User: The target is a KEOPS complex Pcc1-like subunit from Thermoprotei, possibly just one domain of it. Where does my antibody Fv sit on it?

Target: MGSTEAGSHLEITLELGDEAMARATYRALVAEAVPRLRGVRAYVDLQGRALKLRVEAPDLRALRAASNSLIKLTYLALKVLESLVRGVGGSS

Starting Fv: VH: DVKLVESGGGLVKPGGSLKLSCAASGFTFEDYAMSWVRQTPEKRLEWVAIIRQFSGKTYYSDSVKGRFTISRDNAKNTLYLQMSSLKSEDTAMYYCTRHPPGVGPTGYFEYWGQGTSVTVSS VL: DIQMTQSPASLSASVGETVTITCRASGNINYYLAWYQQKQGKSPQLLVYNTFFLADGVPSRFSGSGSGTQYSLKINSLQPEDFGSYYCQHDYSLPWTFGGGTKLEIK

Advisor: It covers a helix, the neighboring strands and nearby loops. Every structure and binding outcome here is predicted from a modeled interface, and none is measured. H: and L: mark the binder's heavy and light chains, and unprefixed residues are the target's. Numbering runs sequentially along each chain, without an antibody scheme.

User: Each step builds on the best design so far. What is the expected effect of H:T28S with H:Y108H?

Advisor: They are expected to diminish binding, so neither is kept. H:Thr28 only grazes Arg23, while H:Tyr108 rests against Arg41 and Tyr43 and hydrogen-bonds to the latter. Histidine's smaller, more polar ring may cover these strand residues poorly, but the variant has no reliable pose to check.

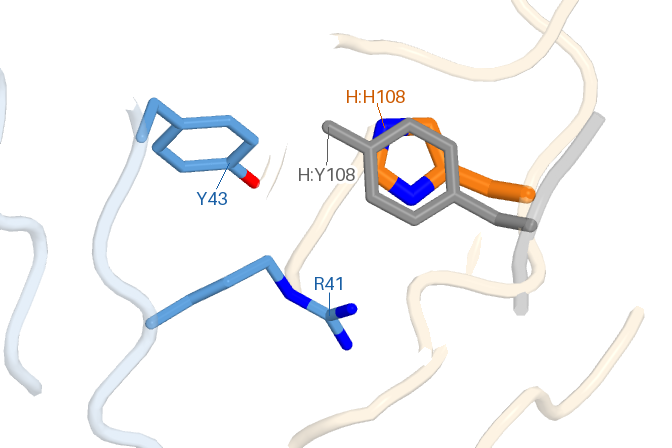
H:Y108H near Arg41 and Tyr43, with the old side chain gray, the new one orange and target residues blue. Throughout, dashed lines are the polar contacts of just the one model drawn; the discussion ignores those that don't recur across predictions.

User: Is binding enhanced by L:Y31P with L:N50E?

Advisor: No, it is predicted to diminish, and both swaps are dropped. L:Tyr31 lies against Gly39 and Pro58, and L:Asn50 hydrogen-bonds to the Gly39 backbone. The variant cannot be placed confidently. Proline might distort its loop, or glutamate might be repelled by Glu56.

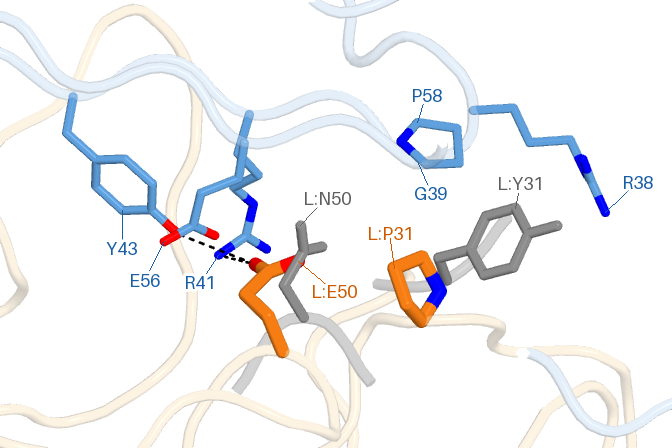
L:N50E and L:Y31P with Gly39, Arg41, Glu56 and Pro58.

User: Does H:Y32F with L:Y31I represent an improvement?

Advisor: No, predicted binding is about the same, so the starting design stays. Without its hydroxyl, H:Phe32 loses the hydrogen bond to Asp45, while L:Ile31 keeps Gly39 but misses Pro58. Those lost contacts appear dispensable here.

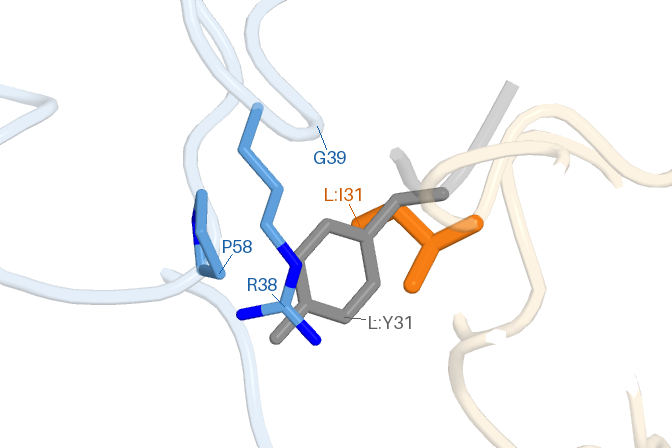
L:Y31I with Arg38, Gly39 and Pro58.

User: Is H:V103E with L:F52P expected to increase affinity?

Advisor: No, a decrease is expected, and the pair is discarded. H:Val103, in CDR-H3, nestles among Val34, Ala42, Tyr43 and Val44, its backbone bonded to that of Ala42. L:Phe52 covers Ala6, Gly7 and Pro58. No dependable pose emerges, though burying a charge in the valine's largely nonpolar surroundings is plausibly costly.

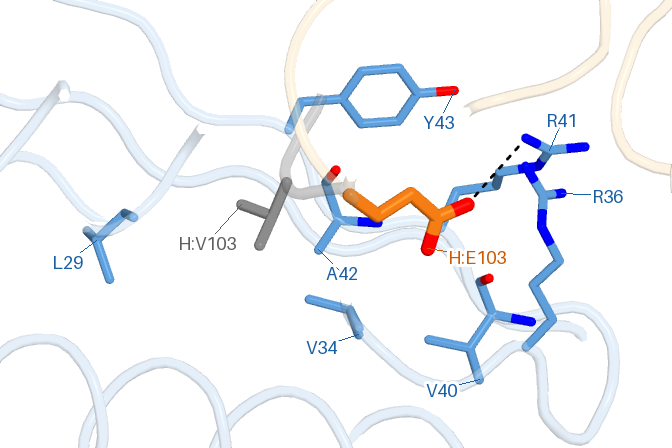
H:V103E with Leu29, Val34, Ala42 and Tyr43.

User: How does L:F52Q with L:D91T change affinity?

Advisor: It is predicted to lower it, so neither swap stays. This step removes the ring lying on Ala6, Gly7 and Pro58, along with the charge that pairs L:Asp91 with Arg36 and Arg41. Either loss could matter, and the new contacts are uncertain.

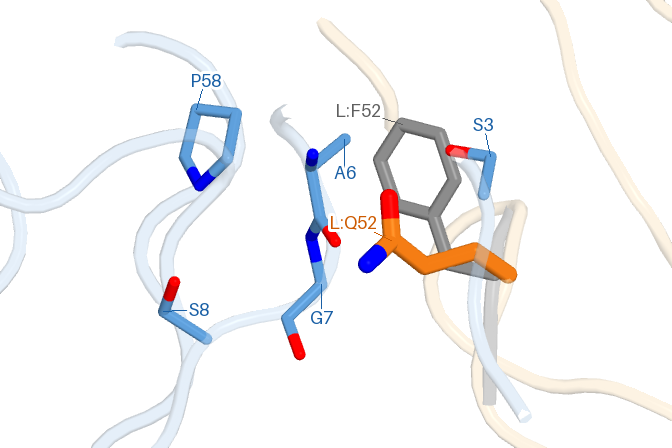
L:F52Q, laid onto the earlier design's pose, with Ala6, Gly7 and Pro58.

User: Is binding impaired by H:F54I, L:N50I, L:F53A and L:Y92R together?

Advisor: Yes, the prediction is impaired binding, and all are dropped. Beforehand, H:Phe54 leans on Tyr26 and Arg27, L:Asn50 bonds to Gly39, L:Phe53 meets Gly7 and Glu56, and L:Tyr92 brushes Arg36. Lost aromatic surface or a positive charge near Arg36 could hurt, but the variant has no trustworthy pose.

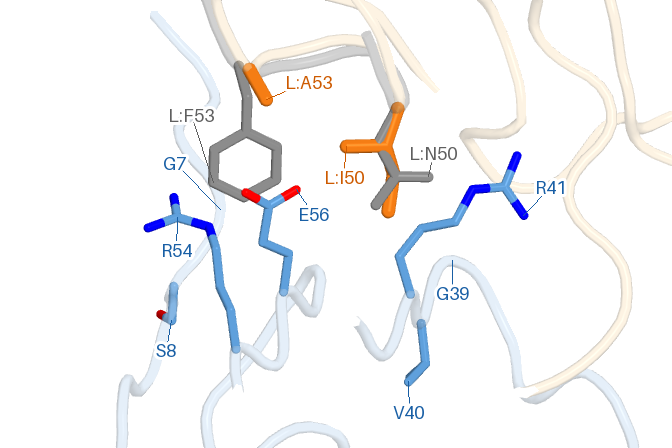
L:N50I and L:F53A with Gly7, Gly39, Arg41 and Glu56.

User: What effect should I expect from H:V103L with L:D91W?

Advisor: Expect diminished binding, so the starting design remains the best so far. Leucine reshapes the side chain beside Ala42 and Val44, and bulky tryptophan cannot make the aspartate's salt bridges to Arg36 and Arg41. The pose is unresolved. Both steps that remove L:Asp91 fare worse, suggesting that its charge matters, though neither isolates it.

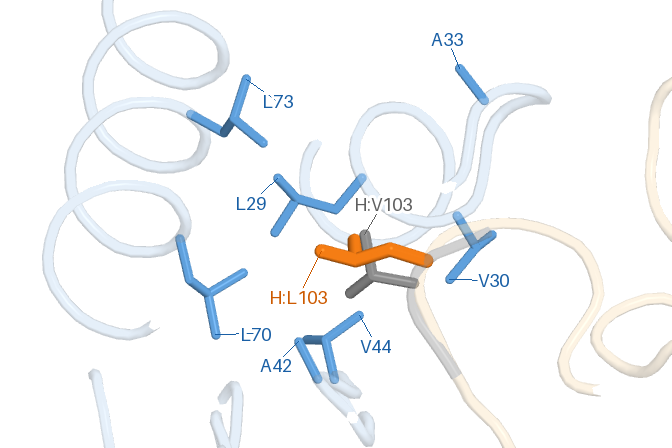
H:V103L with Leu29, Val30, Ala42 and Val44.

User: Does H:G102T with H:V103I enhance binding?

Advisor: Yes, modeled binding is enhanced, and both swaps carry forward. Where glycine hardly reached the target, H:Thr102 rests on Arg41 and Tyr43. H:Ile103 keeps the strand contacts and the backbone bond to Ala42, and touches Leu29 in place of Val34. Isoleucine retains valine's branching with an extra carbon, which may better fill the space between helix and strand, but either swap could supply the gain.

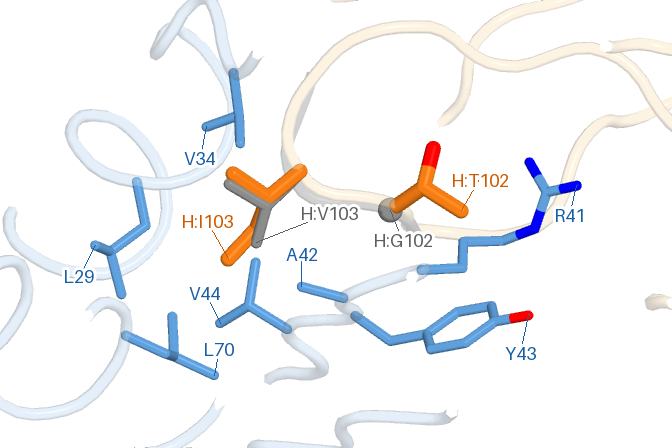
H:V103I and H:G102T with Leu29, Arg41, Ala42, Tyr43 and Val44.

User: Is L:F52Y with L:F53L an improvement?

Advisor: No, it is a predicted regression and is set aside. L:Tyr52 holds Ala6 and Gly7 but loses Thr4 and Pro58, while L:Leu53 holds Glu56 but loses Gly7 and Ser8. Thinner coverage of the target's N-terminal stretch may be the cost.

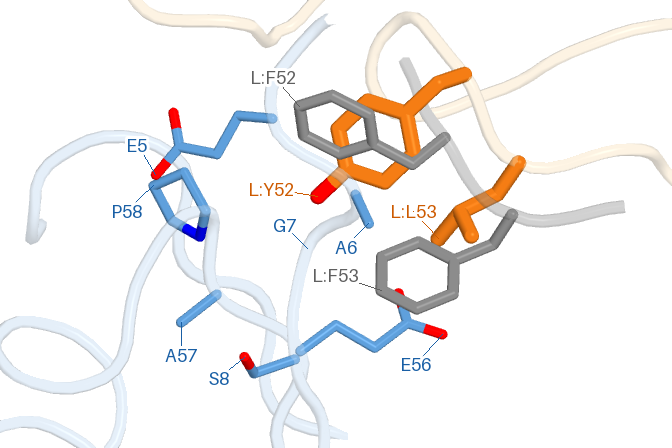
L:F52Y and L:F53L with Ala6, Gly7, Ser8, Glu56 and Pro58.

User: Should H:F54N with H:G104I increase affinity?

Advisor: No, a large decrease is expected, so neither is kept. H:Phe54 spreads over Tyr26, Arg27 and Val30 on the helix, and H:Gly104 makes a backbone hydrogen bond with Glu32. The variant finds no convincing pose. Small, polar asparagine probably cannot replace the ring, and isoleucine may crowd the loop.

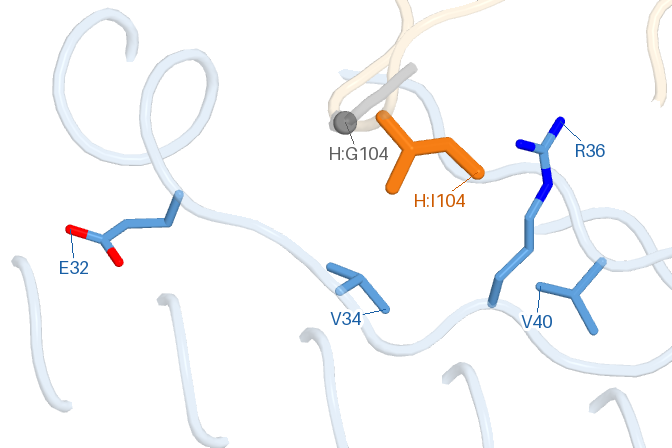
H:G104I with Glu32, Val34, Arg36 and Val40.

User: How does affinity change with H:P105L and H:Y108F?

Advisor: It is predicted to rise, making this the best design so far. H:Leu105 keeps the backbone bond to Arg36 without proline's packing there. H:Phe108 stays against Arg41 but gives up the hydrogen bond to Tyr43. The hydroxyl seems unnecessary, although these contacts do not explain the gain.

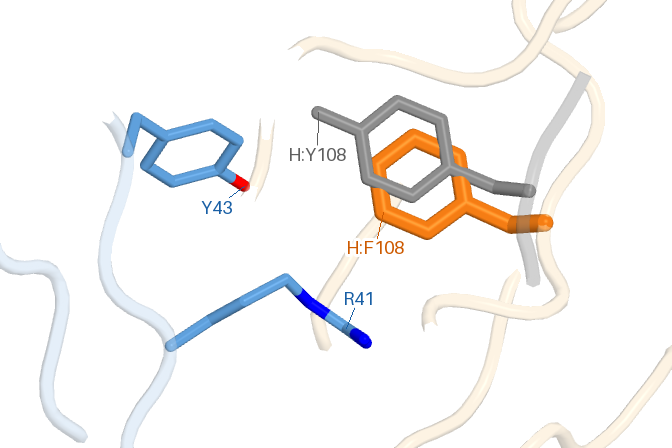
H:Y108F with Arg41 and Tyr43.

User: Does L:Y31G with L:Y92N impair binding?

Advisor: Yes, computed binding is impaired, and both tyrosines stay. L:Gly31 has no side chain to lay on Gly39 and Pro58, and L:Asn92 only skims Arg36, where the ring had rested. Hydrogen bonds from H:Gly104 to Glu32 and L:Asn50 to Tyr43 also disappear, so the cost may extend beyond the swapped positions.

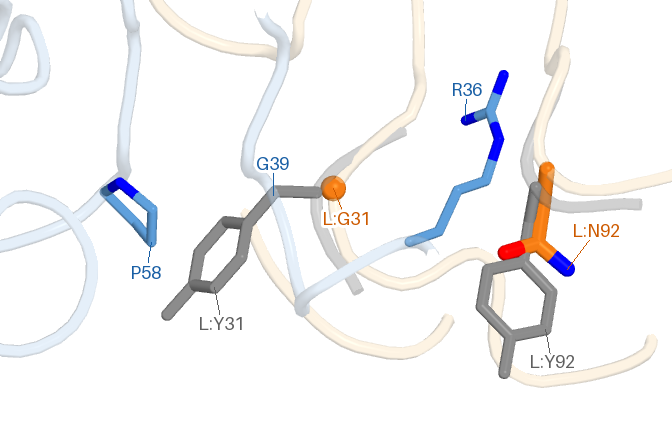
L:Y31G and L:Y92N with Arg36, Gly39 and Pro58.

User: What is the expected effect of H:Q53L with L:F53N?

Advisor: Binding is expected to diminish sharply, and the pair is dropped. H:Leu53 touches Val30 as glutamine did, while L:Asn53 trades packing against Gly7 and Glu56 for a hydrogen bond to Glu56. Nearby, L:Asn50 lets go of Tyr43 and Glu56 and bonds to the Gly39 backbone. That rearrangement may contribute, but the heavy-chain swap cannot be ruled out.

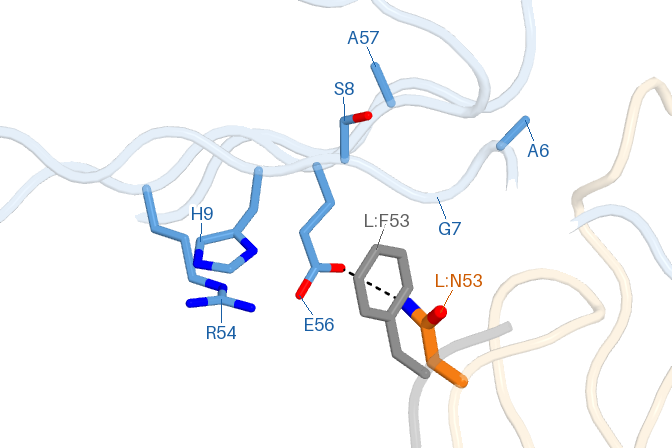
L:F53N with Gly7, Ser8 and Glu56.

User: Is binding enhanced by H:D31Y with H:G104T?

Advisor: Yes, it is predicted to be enhanced, and both are kept. H:Tyr31 gives up aspartate's salt bridge to Arg23 but lies across Arg23, Tyr26 and Leu46, retaining the backbone bond to Tyr26. H:Thr104 exchanges glycine's bond with Glu32 for contact with Ala33 and Pro35. H:Gln53 also gains a hydrogen bond to Tyr26, and H:Phe54 reaches Arg23. Broader packing along the helix plausibly outweighs the lost charge pair.

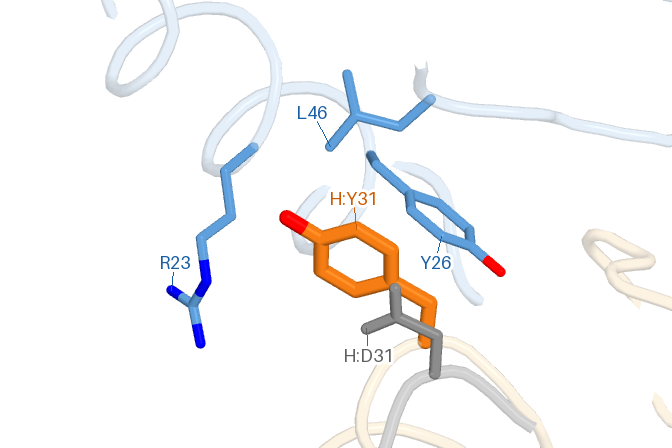
H:D31Y with Arg23, Tyr26 and Leu46.

User: Does H:T106V with L:N30I improve binding?

Advisor: Yes, it is a predicted improvement and becomes the best design so far. H:Val106 sits against Arg41 as threonine did, while L:Ile30 loses the backbone bond to Gly39 and makes no lasting contact. The pose shifts, bringing H:Ile103 against Tyr26 and Val30. The benefit may come from this reseating, since neither new side chain adds a contact.

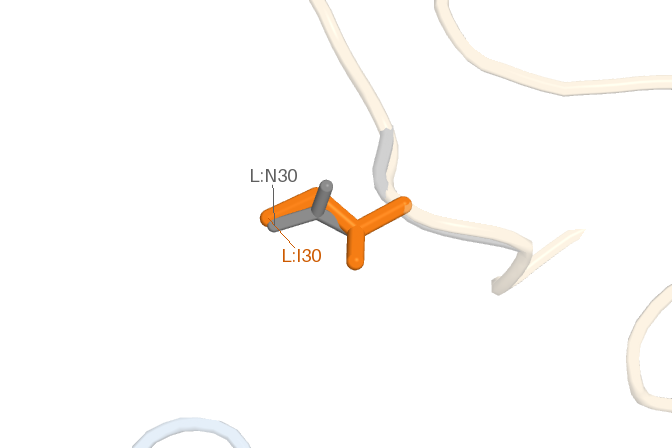
L:N30I, with the old binder laid onto the new pose and no target residue close enough to draw.

User: Are H:T102A, L:I30N, L:F53H and L:Y92N together expected to increase affinity?

Advisor: Yes, an increase is expected, and all carry forward. H:Ala102 keeps Tyr43 but releases Ala42. The restored L:Asn30 stays clear of the target, L:His53 loses phenylalanine's contact with Ala6, and L:Asn92 just reaches Arg41 where tyrosine had no stable contact. Meanwhile H:Thr104 settles against Arg41 and Ala42, and H:Val106 against Tyr43. The smaller alanine may let CDR-H3 fit the strand more closely, though this step cannot single it out.

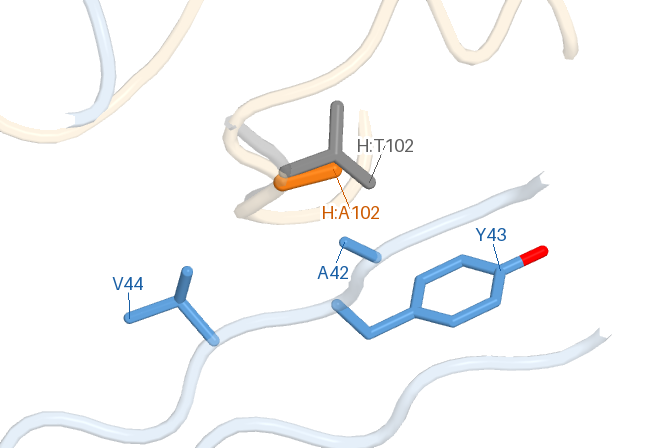
H:T102A with Ala42, Tyr43 and Val44.

User: What does H:F54G with L:F52M do to affinity?

Advisor: It is predicted to lower it greatly, so both are discarded. H:Gly54 abandons the ring's contacts with Arg23, Tyr26, Arg27 and Val30, and L:Met52 touches Ala6 instead of Glu5. As the pose moves, H:Tyr31 loses Arg23, and H:Gln53 and H:Ile103 lose Tyr26. This suggests that H:Phe54 also steadies its neighbors on the helix.

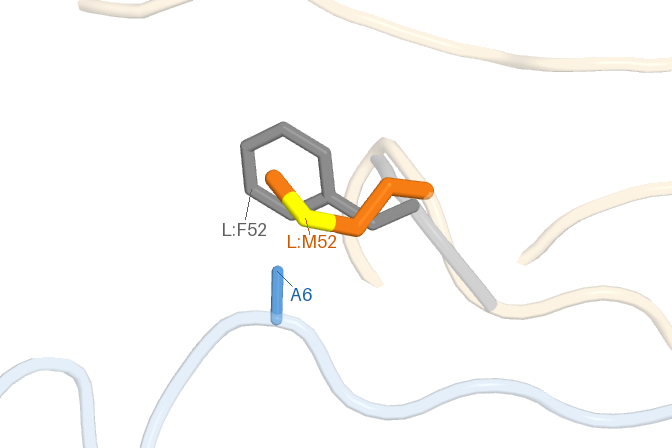
L:F52M with Ala6, the old binder laid onto the new pose.

User: Is binding impaired by H:Y31N, H:L105P, H:F108L and L:Y31F?

Advisor: Yes, modeled binding is severely impaired, and none is kept. H:Asn31 holds Tyr26 but loses Arg23 and Leu46, and H:Leu108 merely grazes Tyr43, where phenylalanine had packed. H:Pro105 loses leucine's faint contacts, while L:Phe31 gains Ala6. Elsewhere, H:Phe54 loses Arg23, and H:Ile103 loses Tyr26 and Leu29. Removing the heavy-chain rings probably loosens the fit on both helix and strand.

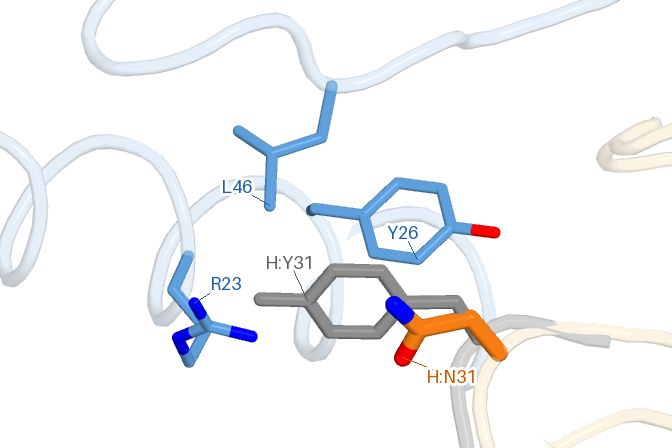
H:Y31N with Arg23, Tyr26 and Leu46.

User: Which design is best overall?

Advisor: It is the one carrying H:D31Y, H:G102A, H:V103I, H:G104T, H:P105L, H:T106V, H:Y108F, L:F53H and L:Y92N. Its predicted binding is far better than the starting design's, and its interface is modeled with confidence.

Final Fv: VH: DVKLVESGGGLVKPGGSLKLSCAASGFTFEYYAMSWVRQTPEKRLEWVAIIRQFSGKTYYSDSVKGRFTISRDNAKNTLYLQMSSLKSEDTAMYYCTRHPPAITLVGFFEYWGQGTSVTVSS VL: DIQMTQSPASLSASVGETVTITCRASGNINYYLAWYQQKQGKSPQLLVYNTFHLADGVPSRFSGSGSGTQYSLKINSLQPEDFGSYYCQHDNSLPWTFGGGTKLEIK

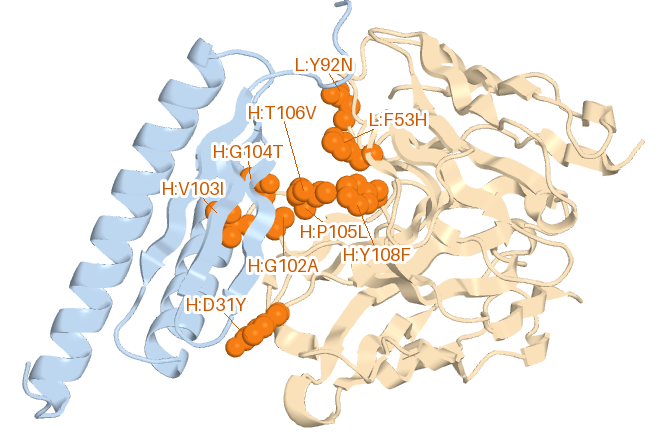
The whole final complex, with the target pale blue, the binder pale orange and side chains that differ from the start as orange spheres.

User: What does this target want from a binder?

Advisor: The predictions favor close, largely nonpolar packing led by the heavy chain. Because the swaps always come in groups, each preference is an inference.

At the center, they favor a branched, nonpolar H:Ile103 between the helix (Tyr26, Leu29, Val30, Ala33) and the strand (Ala42, Val44). Backbone hydrogen bonds from H:Pro101 to Val44 and H:Ile103 to Ala42 hold that loop in place. Compact side chains at H:Ala102, H:Thr104 and H:Val106, plus the ring of H:Phe108, cover Arg41 through Tyr43.

On the helix, they favor broad aromatic rings at H:Tyr31 and H:Phe54, supported by H:Glu30 pairing with Arg23, H:Gln53 bonding to Tyr26 and H:Arg52 bonding to the Val30 backbone. From the light chain, they favor acidic L:Asp91 and aromatic L:Tyr32 at Arg41, neutral, polar L:Asn50 at Tyr43, and L:Phe52 by the target's N-terminal stretch.

They disfavor designs that put a negative charge at H:103, remove the one at L:91, or replace the rings at H:31, H:54 and H:108 with smaller side chains.